Mutations in a minibinder against a DUF4440 domain-containing protein

The target was a DUF4440 domain-containing protein from Actinomycetota.

Target sequence, possibly a single domain of the protein: MPHENVALITRLYEALGRGDAAGMARCYAPEATFTDPFFRGLRGPEVPGMWDMLTSSAERMSVVADEIEADASTGSAHWVATYPFSRSGRDVVNDVRASFRFRDGLIVEHVDRFDARRWGAQAIGPKGNLLALPPLRALLSRALRKQLAAHLARGSAPGPAA

Starting sequence of the 90-residue minibinder: QDFFLLILETFFELILAMNHNQLKRAPDEEEAEEIVEDAFEDMDEAAEEMKEIAAEVVEDVEEYNEAAEELLEEGKEELAEMLEEVKEKR

Computed backbone of the complex, before any changes:
Amino acid sequence: MPHENVALITRLYEALGRGDAAGMARCYAPEATFTDPFFRGLRGPEVPGMWDMLTSSAERMSVVADEIEADASTGSAHWVATYPFSRSGRDVVNDVRASFRFRDGLIVEHVDRFDARRWGAQAIGPKGNLLALPPLRALLSRALRKQLAAHLARGSAPGPAA
Amino acid sequence: QDFFLLILETFFELILAMNHNQLKRAPDEEEAEEIVEDAFEDMDEAAEEMKEIAAEVVEDVEEYNEAAEELLEEGKEELAEMLEEVKEKR
């Protein structure tokens, strides 16, 4: 019988495929961390906030996950995301290897690994291969962190009607 | 010389693509304007960072700086056009 955390990972990717940021948030512990090649060292509310920002900005996304394995402490998965990235309709097919640590049936650590250079080439063509280079990744990571901070502030900020 | 300009140009292409969908999904004009202002700041900071790095290694700093500023203005103009398109459809 597969461990309960296999179902947890399965629910995470099913929620992602539906654009259900609240469903994704429920998979994470309040103290969770997340890292991928662009989002470095996210903590706590930043983790579900990132998924909310990403699913809010996507026009459509297809998610297929497989090779899902887990025990009480750790887990892993392979998943592929397909989504448009640019106004020209260019699609990204991002092949991701995920690693997890769990506590009490919730994700406390989530690391995604994918090829940043390949992602860039798909997103914007041959120039995107420059995402192999630390200076460009640093610029992108900084911009993404600022966007995430702004997204979180707008989600908690009182609107004129509030 | 052209290496740092290519990094900057590539970053601007990424910023433009990332913000296109965000602008389409902004709830109102005030948020759309904030998204653009934040993007302008990211572009300004990247241009300044690349000019500082390039100043230590390129042979013709003034030519590099002129090219970097041209890329910056082109990127900002395109982003401003996206913002106006969003405003017209609201």
């Amino acid at each position: 019988m597969p461990h309960e955390n296999v179902a947890l990972i399965t629910r995470l990717y099913e929620a992602l495929g539906r654009g259900d940021a609240a469903g994704m948030a429920r998979c994470y512990a309040p103290e969770a961390t997340f890292t991928d090649p662009f989002f470095r060292g996210l903590r706590g509310p930043e983790v579900p906030g990132m998924w909310d920002m990403l699913t809010s900005s996507a026009e459509r996304m297809s998610v297929v996950a497989d090779e899902i394995e887990a025990d009480a402490s750790t887990g892993s998965a392979h998943w592929v995301a397909t989504y448009p990235f640019s106004r020209s309709g260019r699609d990204v097919v991002n092949d991701v290897r995920a690693s997890f640590r769990f506590r009490d049936g919730l994700i406390v650590e989530h690391v995604d690994r994918f090829d940043a250079r390949r992602w860039g080439a798909q997103a914007i063509g041959p120039k995107g291969n420059l995402l192999a280079l630390p200076p460009l990744r640093a610029l992108l990571s900084r911009a993404l962190r600022k966007q995430l901070a702004a997204h979180l502030a707008r989600g908690s900020a009182p609107g004129p009607a509030a | 010389q052209d290496f740092f300009l290519l990094i900057l140009e590539t970053f601007f292409e990424l910023i433009l693509a990332m913000n296109h969908n965000q602008l389409k999904r902004a709830p109102d004009e005030e948020e759309a304007e904030e998204i653009v202002e934040d993007a302008f700041e990211d572009m300004d900071e990247a241009a300044e960072e690349m000019k500082e790095i390039a100043a230590e290694v390129v042979e013709d700093v003034e030519e590099y700086n002129e090219a970097a500023e041209e890329l910056l203005e082109e990127g900002k103009e395109e982003l401003a056009e996206m913002l106006e398109e969003v405003k017209e459809k609201r």

All structures and binding outcomes described here were computed, and none was measured.

Round 1 combined the binder mutations L14E and A46G, and the variant ranked far lower than the starting design. In helix 1, L14 had nestled among the target's I124, L131 and L136, while A46 in helix 2 had rested on target L139. The variant could not be placed reliably on the target. Burying a carboxylate among aliphatic side chains was a likely cause, although this round did not separate the two mutations.

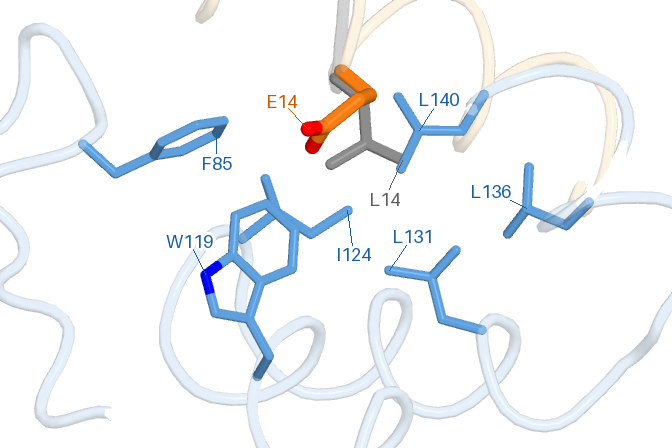
L14E laid onto the starting pose, with the old side chain in gray, the new one in orange and target residues, including I124, L131 and L136, in blue. These views use one predicted model apiece and draw its polar contacts as dashes; only those that persist from model to model count as bonds in the text.

Round 2 introduced I7E and D42E, and the modelled interaction got weaker. Binder position 7, in helix 1, traded its contact with target L136 for contacts with L133 and P135, nonpolar neighbors that offered a glutamate no counter-charge. In helix 2, E42 still lay against the target's A143 and K146 but lacked the salt bridge that D42 had made to that lysine. Either change could have contributed.

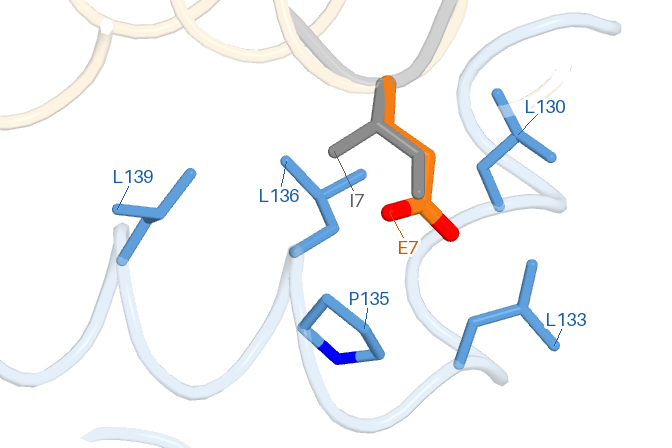
I7E beside target L133, P135 and L136.

With E13N and I15P, both in helix 1, round 3 was predicted to bind much worse. E13 had formed a salt bridge with target K127, whereas I15 had only grazed target A143. No dependable complex emerged for the variant. Asparagine removed a charge, and proline, which lacks a backbone amide hydrogen, may have disrupted the helix itself.

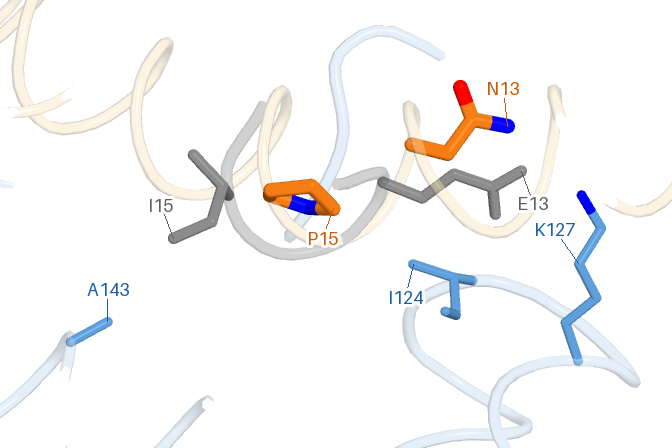
E13N and I15P laid onto the starting pose, near target I124, K127 and A143.

Round 4 paired M18Q with M50H and ranked far lower. M18 in helix 1 had contacted the target's F85, L140 and L144, and M50 in helix 2 had just reached target L139. The variant's binding geometry was too uncertain to interpret. Both mutations put polar groups opposite hydrophobic surface, which plausibly cost more in lost hydration than the target could repay.

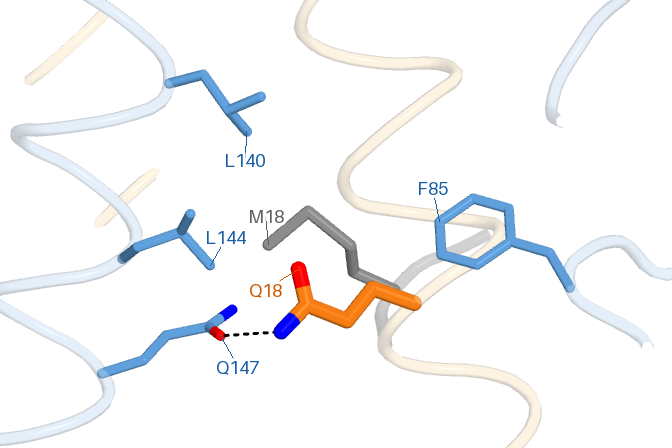
M18Q among target F85, L140, L144 and Q147.

In round 5, E13K and R25F left the ranking about level. Binder K13 lost the salt bridge to target K127 and leaned on target I124 instead. Farther along helix 1, F25 gave up the arginine's hydrogen bond to the backbone of target S56 and lay along S57, A58 and E59. Either the lost polar contacts mattered little or the new packing offset them. The starting design remained the parent sequence.

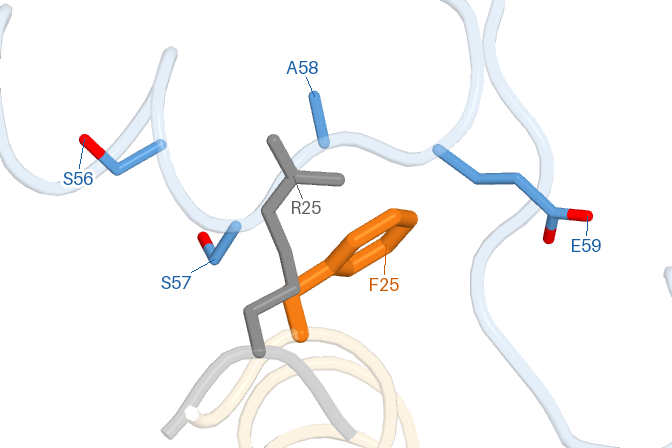
R25F beside target S56, S57, A58 and E59.

Round 6 tested M50F alone, and the variant was predicted to bind worse. The ring made fuller contact with target L139 than methionine had, but binder A46 lost its own contact with L139, and binder F11 lost target L140. The rigid, bulkier side chain seemed to gain its place at the expense of neighboring packing.

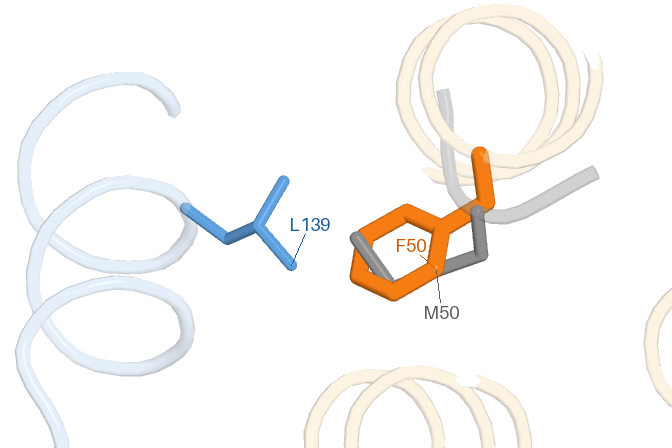
M50F next to target L139.

The single mutation I15D in round 7 made the modelled interaction much weaker. The variant had no trustworthy placement, and the faint contact between binder I15 and target A143 did not explain so large an effect. Isoleucine may have supported the binder's own fold, a role for which aspartate, charged and a poor helix former, was ill suited.

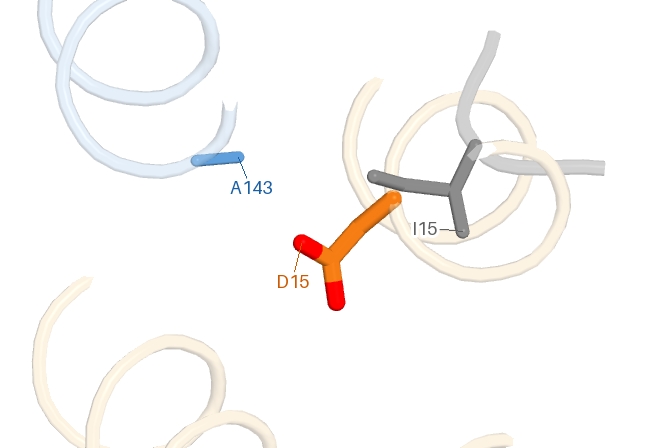
I15D near target A143.

Round 8 brought I7V and E9Q into helix 1, with little change in predicted binding. Valine preserved the hydrophobic contact with target L136, and glutamine replaced the salt bridge to target K127 with a hydrogen bond. Hydrogen bonds also appeared from binder Q22 to target Q147 and from binder R25 to the backbone of target A58. These brought no net advantage, and neither mutation was kept.

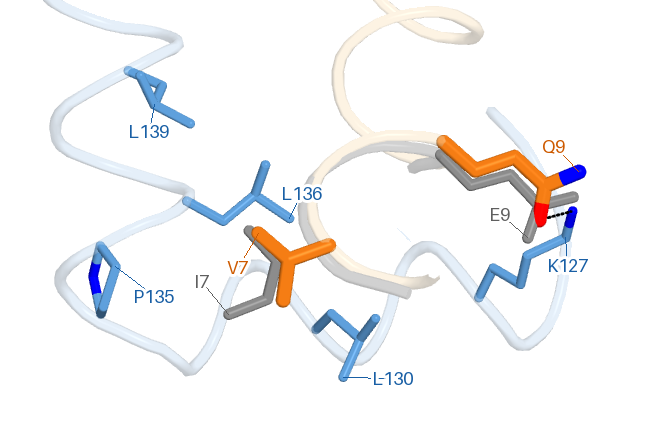
I7V and E9Q with target K127, L130 and L136.

Round 9 applied A46G by itself, and the design ranked far higher. Without its methyl group, binder position 46 only brushed target L139, but elsewhere in helix 2, E49 now lay against L139 and E45 against target K146. Binder F11 and D42 lost their packing against target L140 and K146, respectively. Glycine is usually costly in a helix, yet here it may have let the helix settle more favorably on the target. The result also pointed to L14E as the harmful mutation in round 1. The A46G variant became the parent sequence.

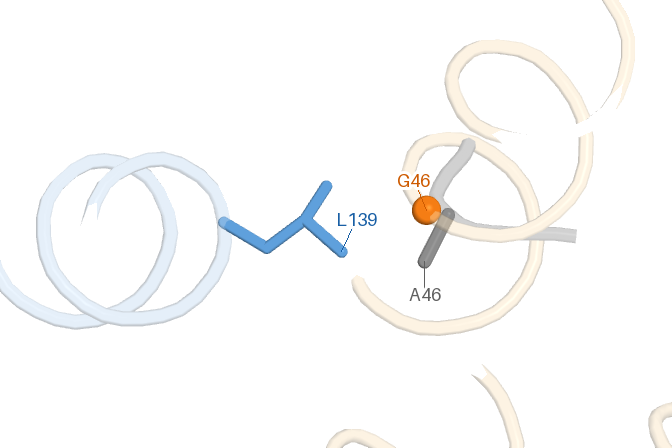
A46G opposite target L139.

Adding A17K and E45N in round 10 gave a variant predicted to bind much worse than the new parent sequence. In helix 1, K17 kept the alanine's contact with target F85 and reached I124, but brought its positive charge close to target R90. Binder N45 lost the salt bridge to target K146 and scarcely met that residue. Both mutations appeared electrostatically unfavorable, and their shares could not be separated.

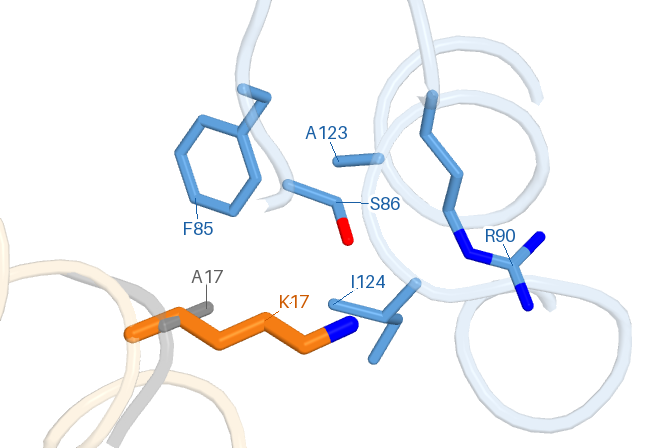
A17K with target F85, R90 and I124.

Round 11 combined R25H with E49D, and the modelled interaction got stronger. Binder H25 no longer hydrogen-bonded to the backbone of target S56, but rested against S57 and E59. The shorter D49 retained both the contact with target L139 and the salt bridge to target R142. Binder E45 gained a salt bridge to R142 as well, while binder L14 lost a contact with target W119. Better charge pairing around R142 was one possible explanation, though neither mutation was tested alone. Both entered the parent sequence.

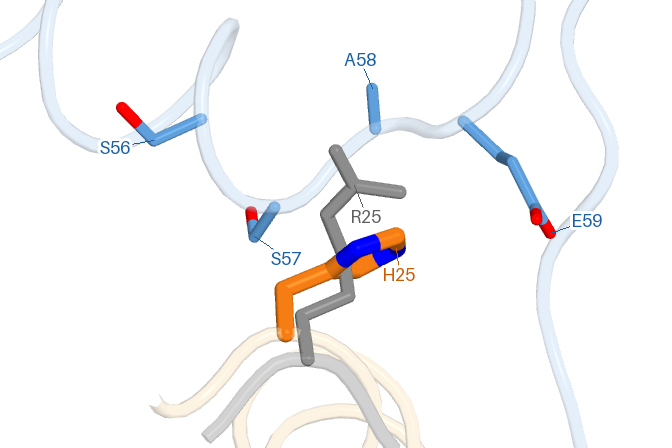
R25H beside target S56, S57, A58 and E59.

A17F, the only mutation in round 12, ranked lower. The binder's alanine had sat against target F85 and S86, whereas phenylalanine contacted F85 and I124, and binder L14 picked up target L140. Like lysine before it, the ring extended toward I124, which suggested that bulk directed there was a poor substitute for a fit against the target's loop.

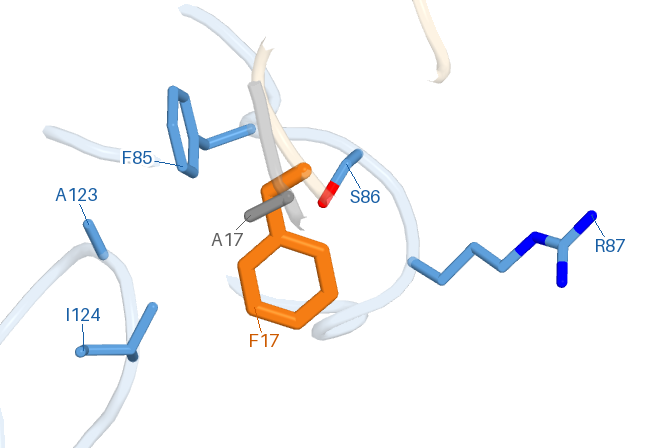
A17F with target F85, S86, R87 and I124.

Round 13 introduced L6Y and E13S, and predicted binding worsened. Near the start of helix 1, Y6 met the same target residues as leucine had, K127 and L130. Binder S13 lost the contact with target I124 and made a hydrogen bond to K127 in place of the salt bridge, while binder L14 regained target W119. Since the lysine of round 5 had also lacked that bridge, serine's short reach or tyrosine's bulk seemed a likelier cause than the lost charge alone.

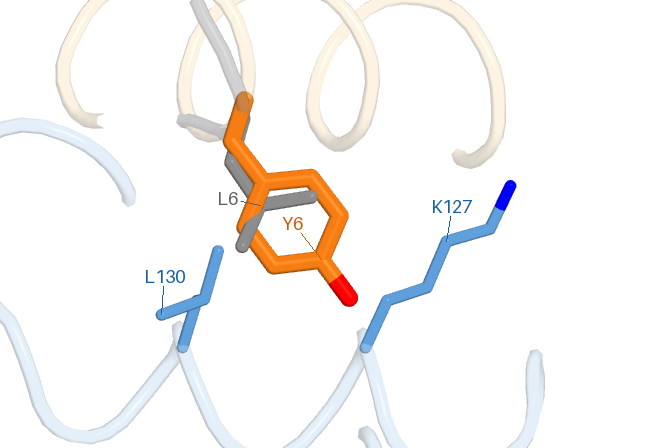
L6Y against target K127 and L130.

In round 14, L14I and M18I left the modelled interaction essentially unchanged. Binder I14 kept the target's I124 and L131 and exchanged L136 for L140. Binder I18 only skimmed target F85, L140, L144 and Q147. The patch apparently tolerated some reshaping when both side chains stayed sizable and hydrophobic. The parent sequence was retained.

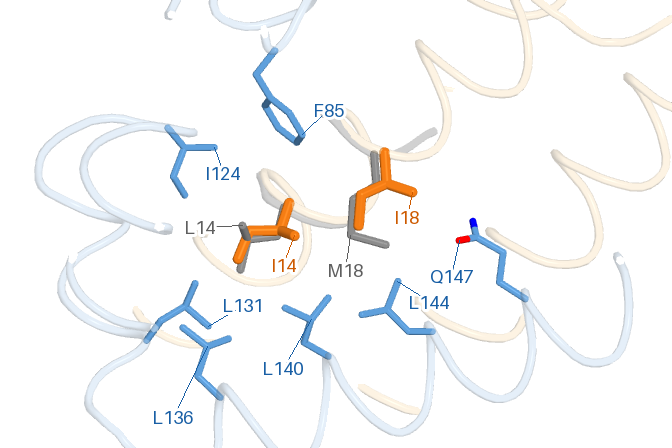
L14I and M18I facing target F85, I124, L131, L136, L140 and L144.

Round 15 tested L14A alone, and the design ranked far lower. Alanine reached none of the leucine's target partners, I124, L131 and L136, and contacted only L140. The salt bridge from binder E13 to target K127 also disappeared, as did the contact of binder M18 with target F85. New contacts from binder L16 to target R87 and from binder H20 to target S86 did not compensate. Together with rounds 1 and 14, this suggested that position 14 anchored helix 1 through its nonpolar volume.

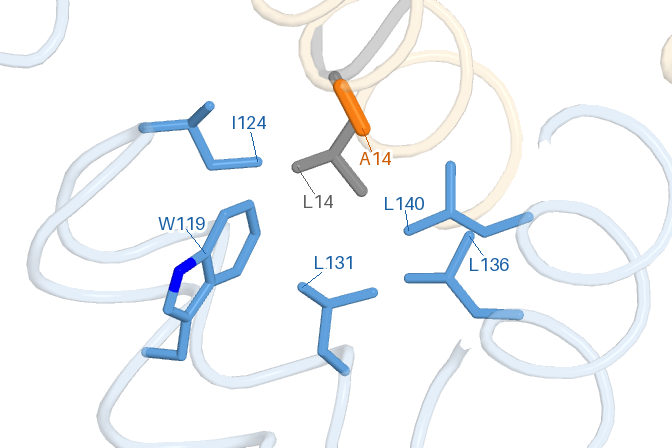
L14A among target W119, I124, L131, L136 and L140.

With L6F and M50H in round 16, the modelled interaction became much weaker. Binder F6 still met target K127 and L130, and H50 lay against target L139, as M50 did in the parent sequence. Binder D49 shifted its packing from L139 to target R142. These modest changes did not account for the size of the loss. A polar ring beside L139 may have been unfavorable, and every variant with a ring at position 6 or 50 had ranked lower, though only M50F had been tested alone.

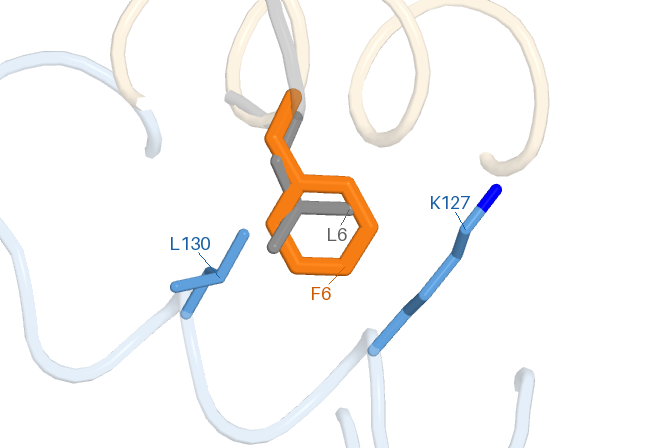
L6F against target K127 and L130.

Round 17 paired A17E with H20Y, and the variant was predicted to bind better. Binder E17 kept the alanine's contacts with target F85 and S86 and extended to R87, forming both a salt bridge and a hydrogen bond to its backbone. One helical turn away, Y20 lay against R87 as histidine had. Binder L14 regained target W119, and binder T10 lost target L130. Unlike lysine or phenylalanine, glutamate complemented the loop's positive charge, which offered a plausible explanation, although tyrosine may also have contributed. Both mutations were carried into the parent sequence.

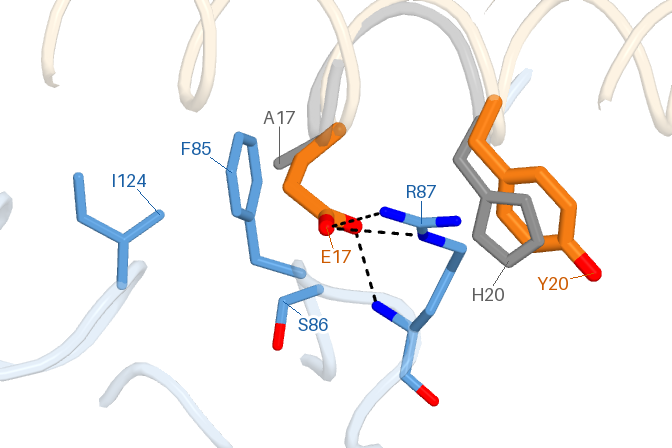
A17E and H20Y with target F85, S86, R87 and I124.

Round 18 placed A32Q in helix 2, and the design ranked about the same. Neither alanine nor glutamine made a persistent contact with the target. A hydrogen bond appeared between binder N19 and target Q147 without evident benefit, and the mutation was not kept.

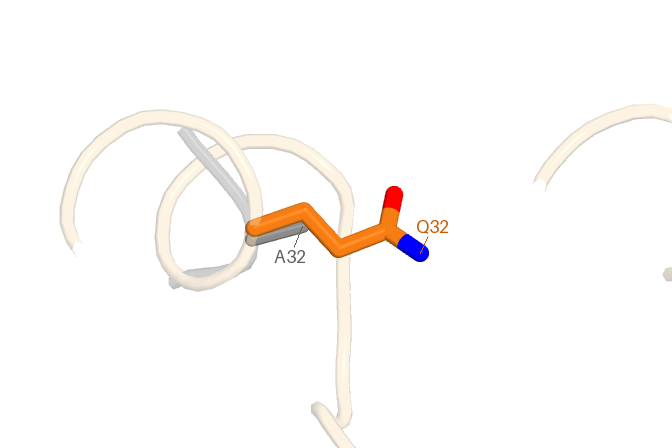
A32Q, with no target residue near enough to be drawn.

The best design was that of round 17, which carried A17E, H20Y, R25H, A46G and E49D. It ranked far higher than the starting design, and its interface was predicted with confidence.

Final sequence: QDFFLLILETFFELILEMNYNQLKHAPDEEEAEEIVEDAFEDMDEGAEDMKEIAAEVVEDVEEYNEAAEELLEEGKEELAEMLEEVKEKR

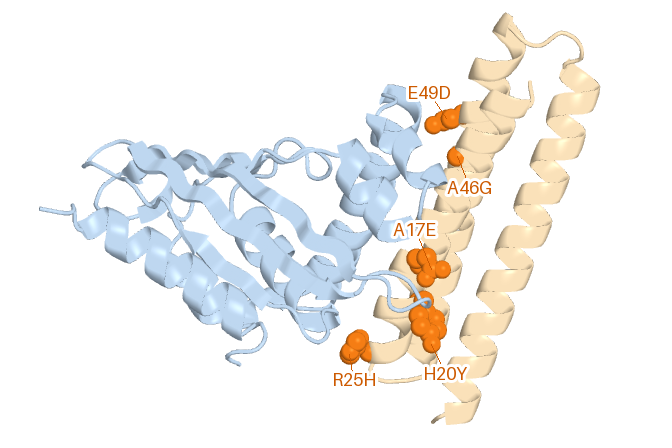
The whole final complex, with the target in pale blue, the binder in pale orange and the side chains that differ from the start as orange spheres.

The predictions favored a binder that laid a hydrophobic face of helix 1 across the target's nonpolar surface. Binder F3, L6, I7, T10 and F11 covered the region of target L130, L133, L136 and L139. Position 14 called for a large aliphatic side chain against target W119, I124, L131 and L136, and position 18 suited a hydrophobic one near target F85, L140 and L144. Opposite target L139, helix 2 fared best with glycine at position 46, the only gain traced to a single mutation, and with flexible methionine at position 50.

Around this core, the predictions favored acidic side chains facing the target's basic ones. Binder E17 and E78 paired with target R87, binder E45 and D49 with target R142, and binder E41, D42 and E45 with target K146. Binder E31 and E13 met target R154 and K127, respectively, although individual bridges to K127 appeared replaceable. Tyrosine at binder position 20 and histidine at 25 suited the neighboring target surface, each as part of a favorable pair of mutations.

The predictions disfavored alanine at binder position 14, aspartate at 15, and phenylalanine at 17 or 50. Less certainly, because the mutations came in pairs, they argued against charged or polar groups at 7, 14, 18 and 50, proline at 15, aromatic rings at 6, a positive charge at 17, and changes that broke the salt bridges to target K146.